# Side-chain swaps in a minibinder for Kangiella chorismate mutase

The target was chorismate mutase from Kangiella.

Target sequence: MMPLDHLRSQIDTIDEQLLTLLKQRSQVIDQLSDLKGELGLPLHCPERERQIINNICSRNPTLYHQLDLVCIFRAVFNASLNLQLLKNTKQAG

Starting minibinder: SKLEQLQRMERKALAHIRQLERNLAKLDREYAEEIAAIRAAGGADEASKVAWARALYIPERADIKSNIRFVERLLREIRREIAAQ

Predicted starting complex, target first:
């Protein structure tokens, strides 16, 4: 195996783990959306998003620049909110 | 009925847009207040604090607008279905 191919294989393995975590996270978001609907709570929680962003900026454990890490998490938040908006809009009741 | 279900979906989509627009306005107001506070305090780190606040604000604002556009597309789809009833 070429050295480049070995590193690419390691990335492929890590990407599978990332996808698994995103799946798990989306399942929790789906349940949270149901609970918010039942309790009449807002779907968009900017304060919670900012709390998470502040925590990762204070302790960034990665080699990514802080702003790149922020953009990654914001992409996850944006997708999560769209999931909730779509689900809530289409729910009966 | 299908029409009643679609009309409920339309009302929910409109309510989501209104709330997202409120959150956008609140974000803009809070950002302006934060910038004003940083400038009033001044100091050697004023420019870096303004730059950081802006660096966080721009993508958050873009995301809210993206979420509004997402619901607007959904609303258009719902209205097309209502018109077909």
């Amino acid at each position: 195996m070429m050295p480049l191919d070995h590193l690419r294989s390691q990335i492929d393995t890590i990407d599978e783990q990332l996808l698994t975590l995103l799946k798990q996270r989306s399942q929790v978001i789906d349940q949270l959306s149901d609970l918010k609907g039942e309790l009449g709570l807002p779907l968009h929680c900017p304060e919670r998003e900012r709390q998470i962003i502040n925590n990762i900026c204070s302790r960034n454990p990665t080699l990514y620049h802080q702003l790149d890490l922020v953009c990654i998490f914001r992409a996850v938040f944006n997708a999560s909110l769209n999931l909730q908006l779509l689900k809530n809009t289409k729910q009966a009741g | 009925s299908k029409l009643e279900q679609l009309q409920r979906m339309e009302r929910k989509a409109l309510a989501h847009i209104r709330q997202l627009e409120r959150n956008l306005a609140k974000l803009d107001r809070e950002y302006a207040e934060e910038i004003a506070a940083i400038r009033a305090a001044g100091g050697a780190d004023e420019a870096s604090k303004v730059a950081w606040a802006r660096a966080l604000y721009i993508p958050e604002r873009a995301d809210i607008k993206s979420n509004i556009r997402f619901v607007e597309r959904l609303l258009r789809e719902i209205r097309r279905e209502i018109a077909a009833q």

All structures here were modeled, and every effect on binding is a prediction drawn from them rather than a measurement.

## Met9Gln and Asp63Tyr

The first candidate carried two swaps. Met9, on the binder's first helix, packed against the target's Thr89 and Lys90, while Asp63, on its second helix, formed a salt bridge with the target's Arg74.

Together, Met9Gln and Asp63Tyr were expected to improve binding, and this candidate became the reference, the design to beat. Gln9 kept methionine's partners, and Tyr63 lay across the target's Arg74, Ala75 and Asn78. The binder's Glu60 took over the salt bridge to Arg74, and its Pro59 reached the target's Cys71. That rearrangement may have helped, but neither swap could be credited alone.

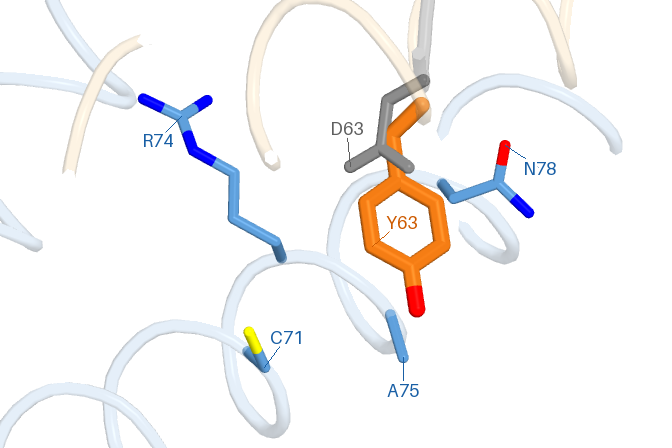
Asp63Tyr beside the target's Cys71, Arg74, Ala75 and Asn78, with the old side chain in gray, the new one in orange and target residues in blue. Here and below, any dashes link polar atoms that lie close in one sampled model; only those that persist from model to model count as bonds in the text.

## Val71Ile

Val71, on the binder's second helix, packed against the target's Leu85. When Val71Ile was introduced into the reference, predicted binding held steady, and valine stayed.

Isoleucine only grazed the target's Leu85 and Thr89, while the binder's Leu20 and Phe70 picked up contact with Leu85. The hydrophobic packing seemed to have been redistributed without getting any better.

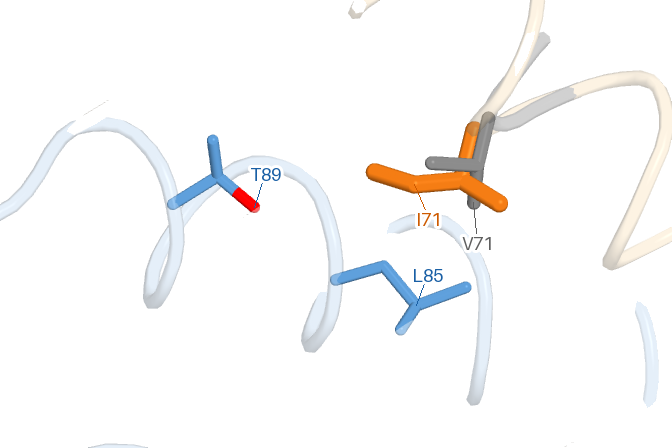
Val71Ile with the target's Leu85 and Thr89.

## Gln9Lys

The binder's Gln9 rested against the target's Thr89 and Lys90. With Gln9Lys introduced, the binder's modeled affinity fell, and the swap was dropped.

Lys9 still touched Lys90 but no longer packed on Thr89. Placing one positive side chain against another probably added to the cost, as may a new close approach between the binder's Lys26 and the target's Arg50.

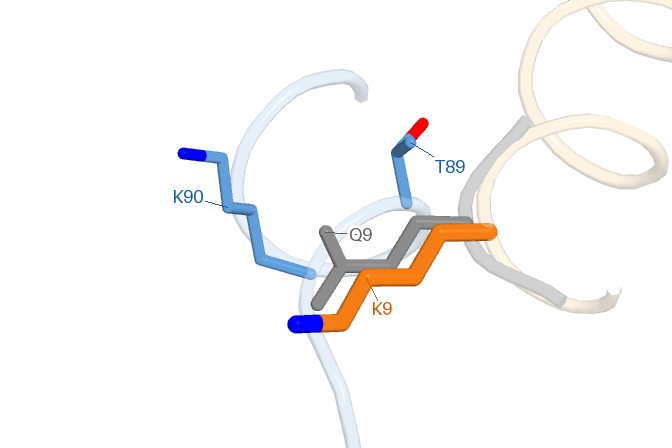
Gln9Lys with the target's Thr89 and Lys90.

## Glu30Gln

Glu30, on the binder's first helix, made a salt bridge with the target's Arg50. The computed result for Glu30Gln was essentially unaltered binding, so the reference stood.

Gln30 hydrogen-bonded to the same arginine. Glutamine has much the same reach as glutamate, and a neutral polar partner was apparently enough here.

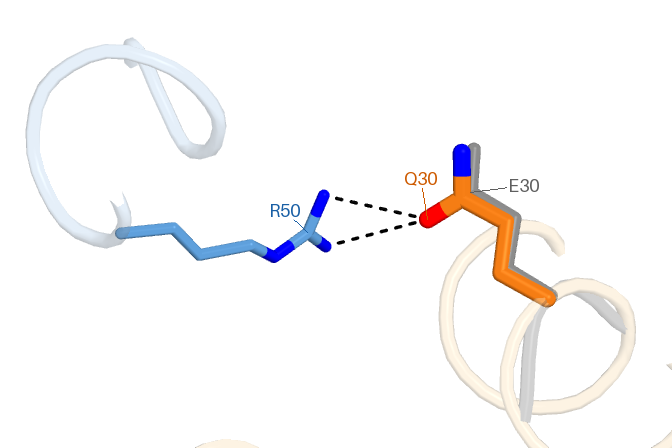
Glu30Gln with the target's Arg50.

## Trp52Val and Glu60Tyr

Both swaps fell on the binder's second helix. Trp52 packed against the target's Cys57 and Leu67. Glu60 bridged the target's Arg50 and Arg74, though it also sat near the like-charged Glu49.

In this variant, predicted recognition of the target was far poorer than in the reference, and neither swap was kept. Val52 made no lasting contact, and the binder's Ala55 also lost the target's Leu67. Tyr60 hydrogen-bonded to Glu49 and packed on Arg74, but a neutral ring could not maintain the salt bridges. The loss of hydrophobic bulk, of charge pairing, or of both could have been responsible.

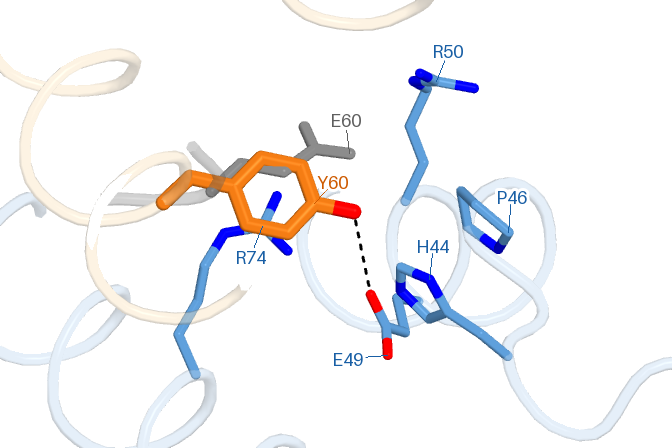
Glu60Tyr among the target's His44, Pro46, Glu49, Arg50 and Arg74.

## Asn23Gln and Phe70Thr

The binder's Asn23, on the first helix, hydrogen-bonded to His44 in a target loop. Its Phe70, on the second, packed against the target's Asn82 and Leu86. Modeled affinity after Asn23Gln and Phe70Thr was sharply reduced, and both were discarded.

Gln23 packed on the target's His44 and Pro46 without the hydrogen bond, and the binder's Leu20 slipped off His44. Thr70 kept phenylalanine's partners but offered them much less nonpolar surface. Either change plausibly hurt, and this candidate could not separate them.

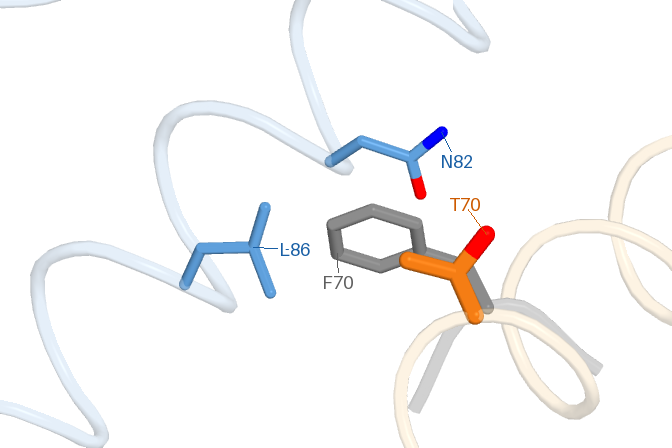
Phe70Thr with the target's Asn82 and Leu86.

## Glu60Asp and Phe70Ile

This candidate altered the binder's Glu60, which paired with the target's Arg50 and Arg74, and its Phe70, which lay against the target's Asn82 and Leu86. The two swaps were expected to weaken binding severely, and the reference stayed in place.

The model could not place this binder with confidence, so there were no contacts to interpret. Aspartate preserves charge and isoleucine preserves hydrophobicity, but both are shorter than the residues they replaced, so reach and shape may have mattered.

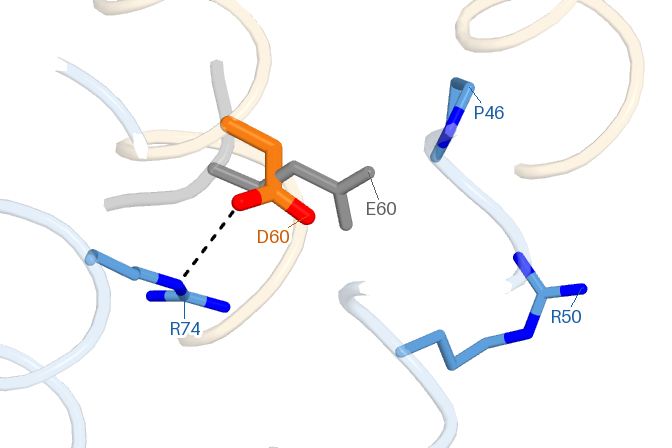
Glu60Asp with the target's Pro46, Arg50 and Arg74.

## Leu27Phe

Leu27, on the binder's first helix, only brushed the target's Arg50. When Leu27Phe went into the reference, predicted binding declined steeply, so leucine was retained.

Phe27 did pack against Arg50, while the binder's Leu20 left the target's His44 for Leu85. The ring may have nudged the helix out of its preferred position, although the contacts did not clearly explain so large a loss.

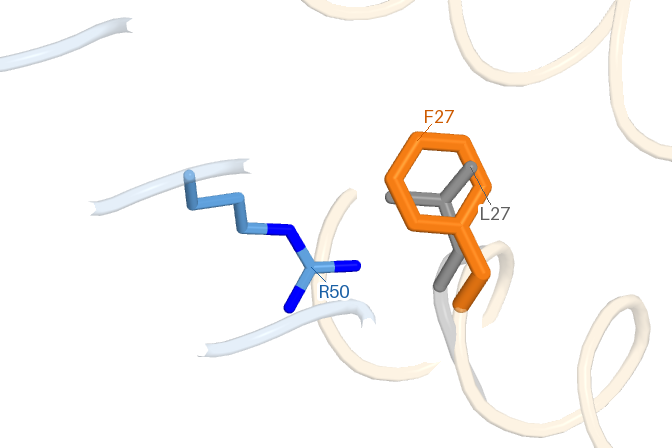
Leu27Phe with the target's Arg50.

## Tyr63Gly

The binder's Tyr63 covered the target's Arg74, Ala75 and Asn78. With Tyr63Gly introduced, computed affinity rose, and this candidate became the new reference, with Gln9 still in place.

Gly63 made only a glancing contact with Asn78. The binder's Pro59 also lost the target's Cys71, and its Asn67 gave up a hydrogen bond to Asn78. The contacts therefore did not explain the gain. Removing the ring may have eased crowding between the helices, enough to outweigh glycine's usual cost to helix stability.

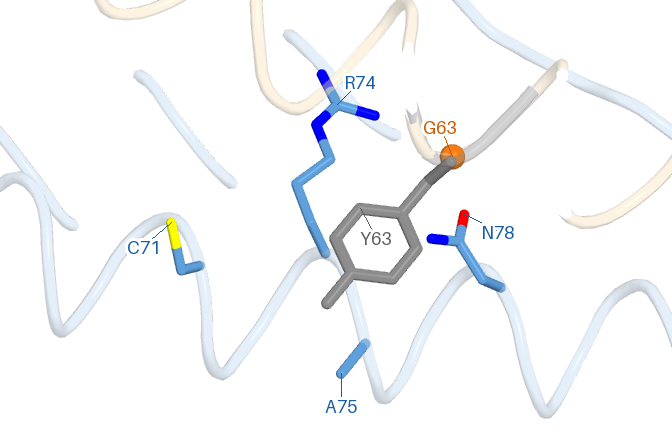
Tyr63Gly with the target's Cys71, Arg74, Ala75 and Asn78.

## Ala15Arg

Ala15, on the binder's first helix, had no consistent contact with the target. The calculation for Ala15Arg gave about the same binding as the reference, and the swap was not adopted.

Arg15 found no stable partner either. Even a long, charged side chain probably had little to gain or disturb at this position.

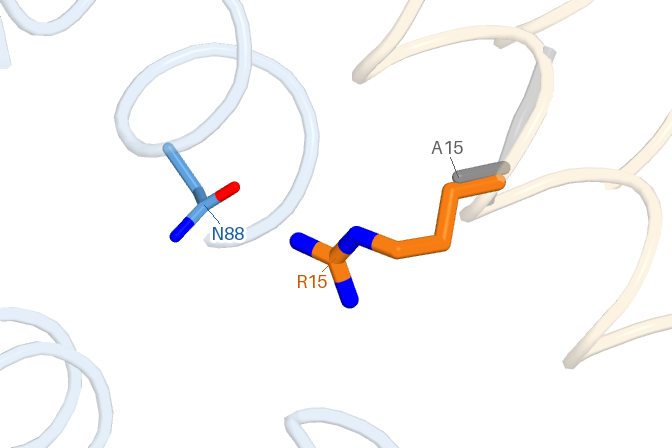
Ala15Arg near the target's Asn88.

## His16Lys and Val71Glu

The binder's His16 and Val71 both packed against the target's Leu85, one from each helix, and His16 also hydrogen-bonded to the target's Asn88. In the variant with both swaps, predicted recognition was much poorer than in the reference, and it was set aside.

No reliable bound arrangement emerged. Charged groups are costly to bury against a leucine, which offered a likely explanation, though the share owed to each swap remained unknown.

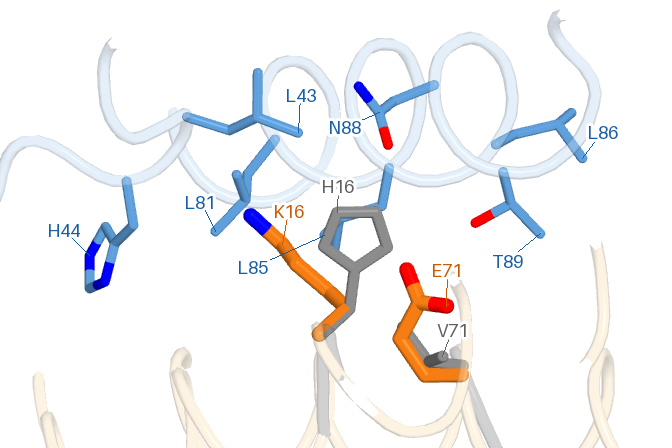
His16Lys and Val71Glu laid onto the reference's pose, near the target's Leu43, His44, Leu81, Leu85, Leu86, Asn88 and Thr89.

## Leu27Arg and Glu60Tyr

The binder's Leu27 lightly touched the target's Arg50, while its Glu60 formed salt bridges with both Arg50 and Arg74. Computed affinity after Leu27Arg and Glu60Tyr was greatly reduced, and neither was carried forward.

Arg27 put positive charge beside Arg50 just as Tyr60 removed a negative partner. The tyrosine packed on the target's His44 and Arg74, and the binder's Lys26 lost its salt bridge to the target's Glu47. Together, the swaps probably spoiled the charge match across this patch.

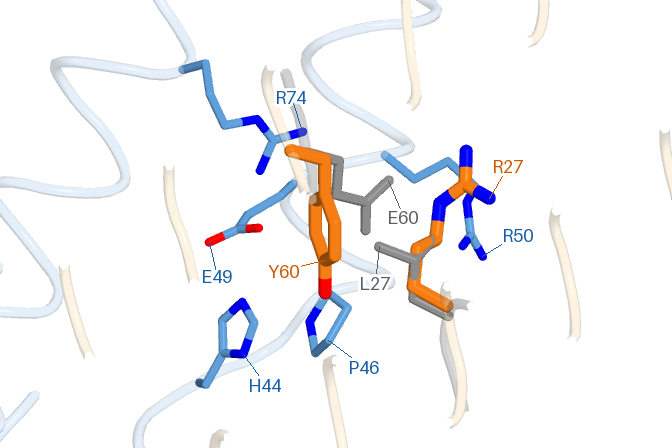
Glu60Tyr and Leu27Arg among the target's His44, Pro46, Glu49, Arg50 and Arg74.

## Glu60Asp

Here the binder's Glu60, the link between the target's Arg50 and Arg74, was changed on its own. Glu60Asp was expected to weaken binding, and glutamate stayed.

Asp60 held on to Arg74 but lost Arg50, and it remained close to the target's negative Glu49. One methylene shorter, it seemed unable to span both arginines. The loss was milder than when Phe70Ile had accompanied it, hinting that the binder's Phe70 mattered too, although the reference had changed in between.

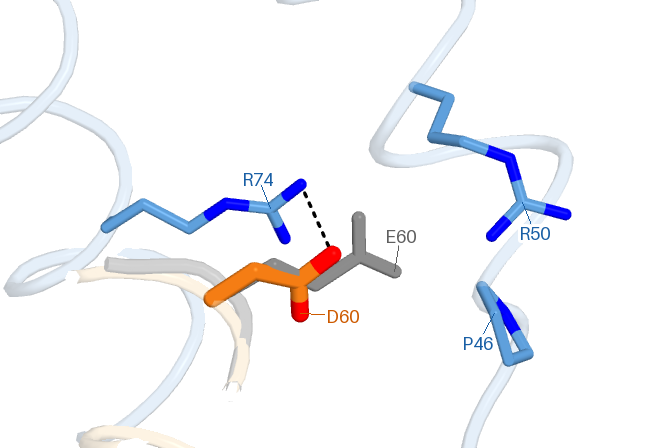
Glu60Asp with the target's Pro46, Arg50 and Arg74.

## Asn23Glu

The binder's Asn23 hydrogen-bonded to the target's His44. When Asn23Glu was introduced, modeled binding held about steady, and the reference was kept.

Glu23 preserved a hydrogen bond and also packed on the histidine. Elsewhere, the binder's Lys26 lost the target's Glu47 and its Ile64 lost His44, while its Glu60 no longer sat near the target's Glu49. These gains and losses may have roughly canceled.

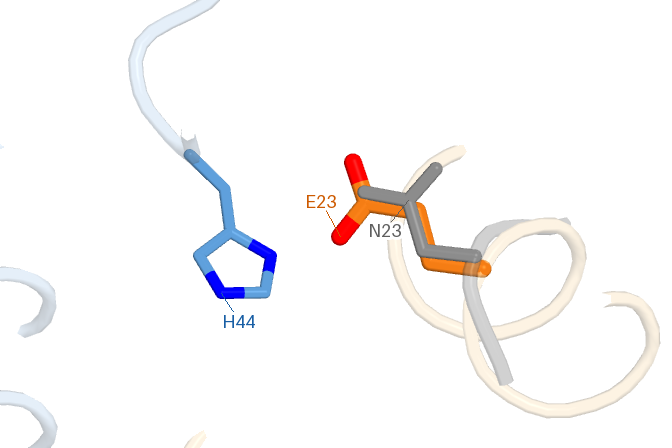
Asn23Glu with the target's His44.

## Leu56Ala and Gly63Ser

On the binder's second helix, Leu56 packed against the target's Val70, and Gly63 just skimmed the target's Asn78. With Leu56Ala and Gly63Ser introduced, predicted affinity fell, and both were left behind.

Ala56 had no stable contact, and Ser63 only grazed the target's Arg74 and Asn78. The binder's Ser66 and Asn67 gained hydrogen bonds to Asn78, which apparently did not compensate. Lost hydrophobic packing was a plausible cause, but serine's effect was not isolated.

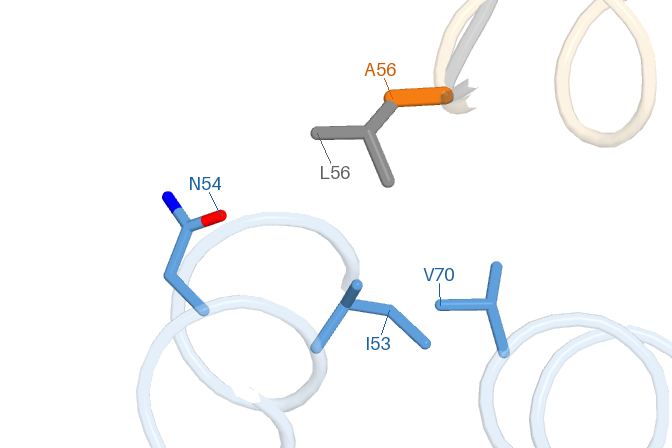
Leu56Ala with the target's Ile53, Asn54 and Val70.

## Gln9Lys and Leu20Val

In this reference, the binder's Gln9 packed on the target's Thr89 and Lys90 and also hydrogen-bonded to Lys90. Its Leu20 loosely touched the target's His44, Leu81 and Leu85. The computed result for the two swaps was much weaker binding, and neither was kept.

Lys9 retained only its packing against the like-charged Lys90, and Val20 made no lasting contact. The drop exceeded that for Gln9Lys alone in the earlier reference, so shortening Leu20 may have contributed, as may losing glutamine's hydrogen bond.

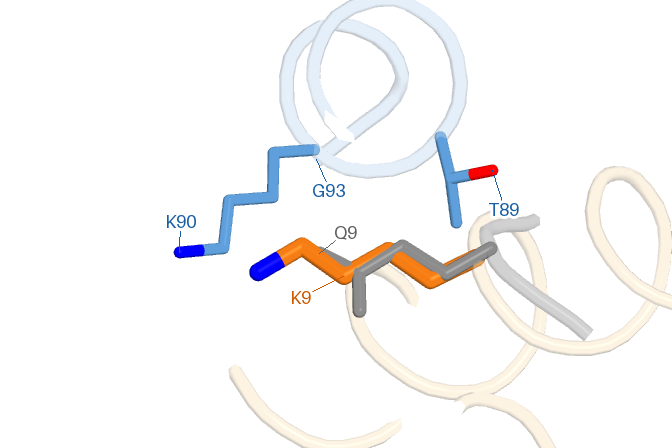
Gln9Lys with the target's Thr89, Lys90 and Gly93.

## What this target wants from a binder

The best design was the one produced by Tyr63Gly, which differed from the start by Met9Gln and Asp63Gly. It was predicted to bind far better than the starting minibinder, with a confidently modeled interface.

Final minibinder: SKLEQLQRQERKALAHIRQLERNLAKLDREYAEEIAAIRAAGGADEASKVAWARALYIPERAGIKSNIRFVERLLREIRREIAAQ

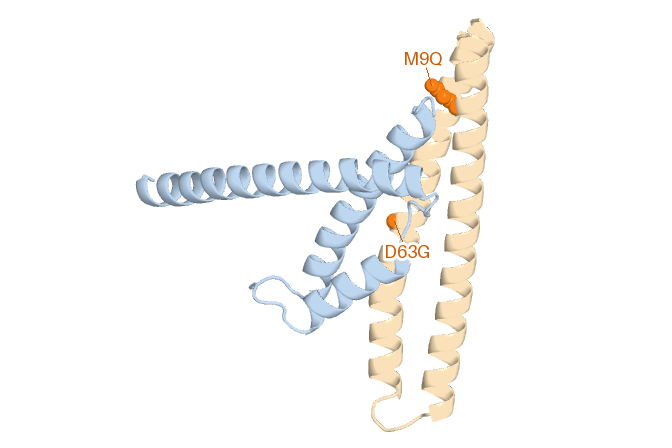
The whole final complex, with the target in pale blue, the binder in pale orange and the side chains that differ from the start as orange spheres.

On the binder's second helix, the predictions favored glutamate at position 60, long enough to pair with the target's Arg50 and Arg74, and glycine over tyrosine at 63. They also favored keeping substantial hydrophobic side chains: Trp52 against the target's Cys57 and Leu67, Leu56 against its Val70, and Phe70 against its Asn82 and Leu86, though these were only changed in paired swaps. Valine or isoleucine suited binder position 71, by the target's Leu85.

On the first helix, the models favored neutral, polar Gln9 beside the target's Lys90 and the retention of His16, Leu20 and Leu27. Binder position 23 accepted asparagine or glutamate as a hydrogen-bond partner for the target's His44, and position 30 accepted glutamate or glutamine facing its Arg50. The binder's Lys12, Asn67 and Leu74 also supported the modeled interface, along the target's stretch from Asn78 to Gly93, but were never varied.

The predictions argued against positive charges beside the target's Lys90 or Arg50, charged groups against its Leu85, a phenylalanine at binder position 27, and a shorter or uncharged side chain at binder position 60.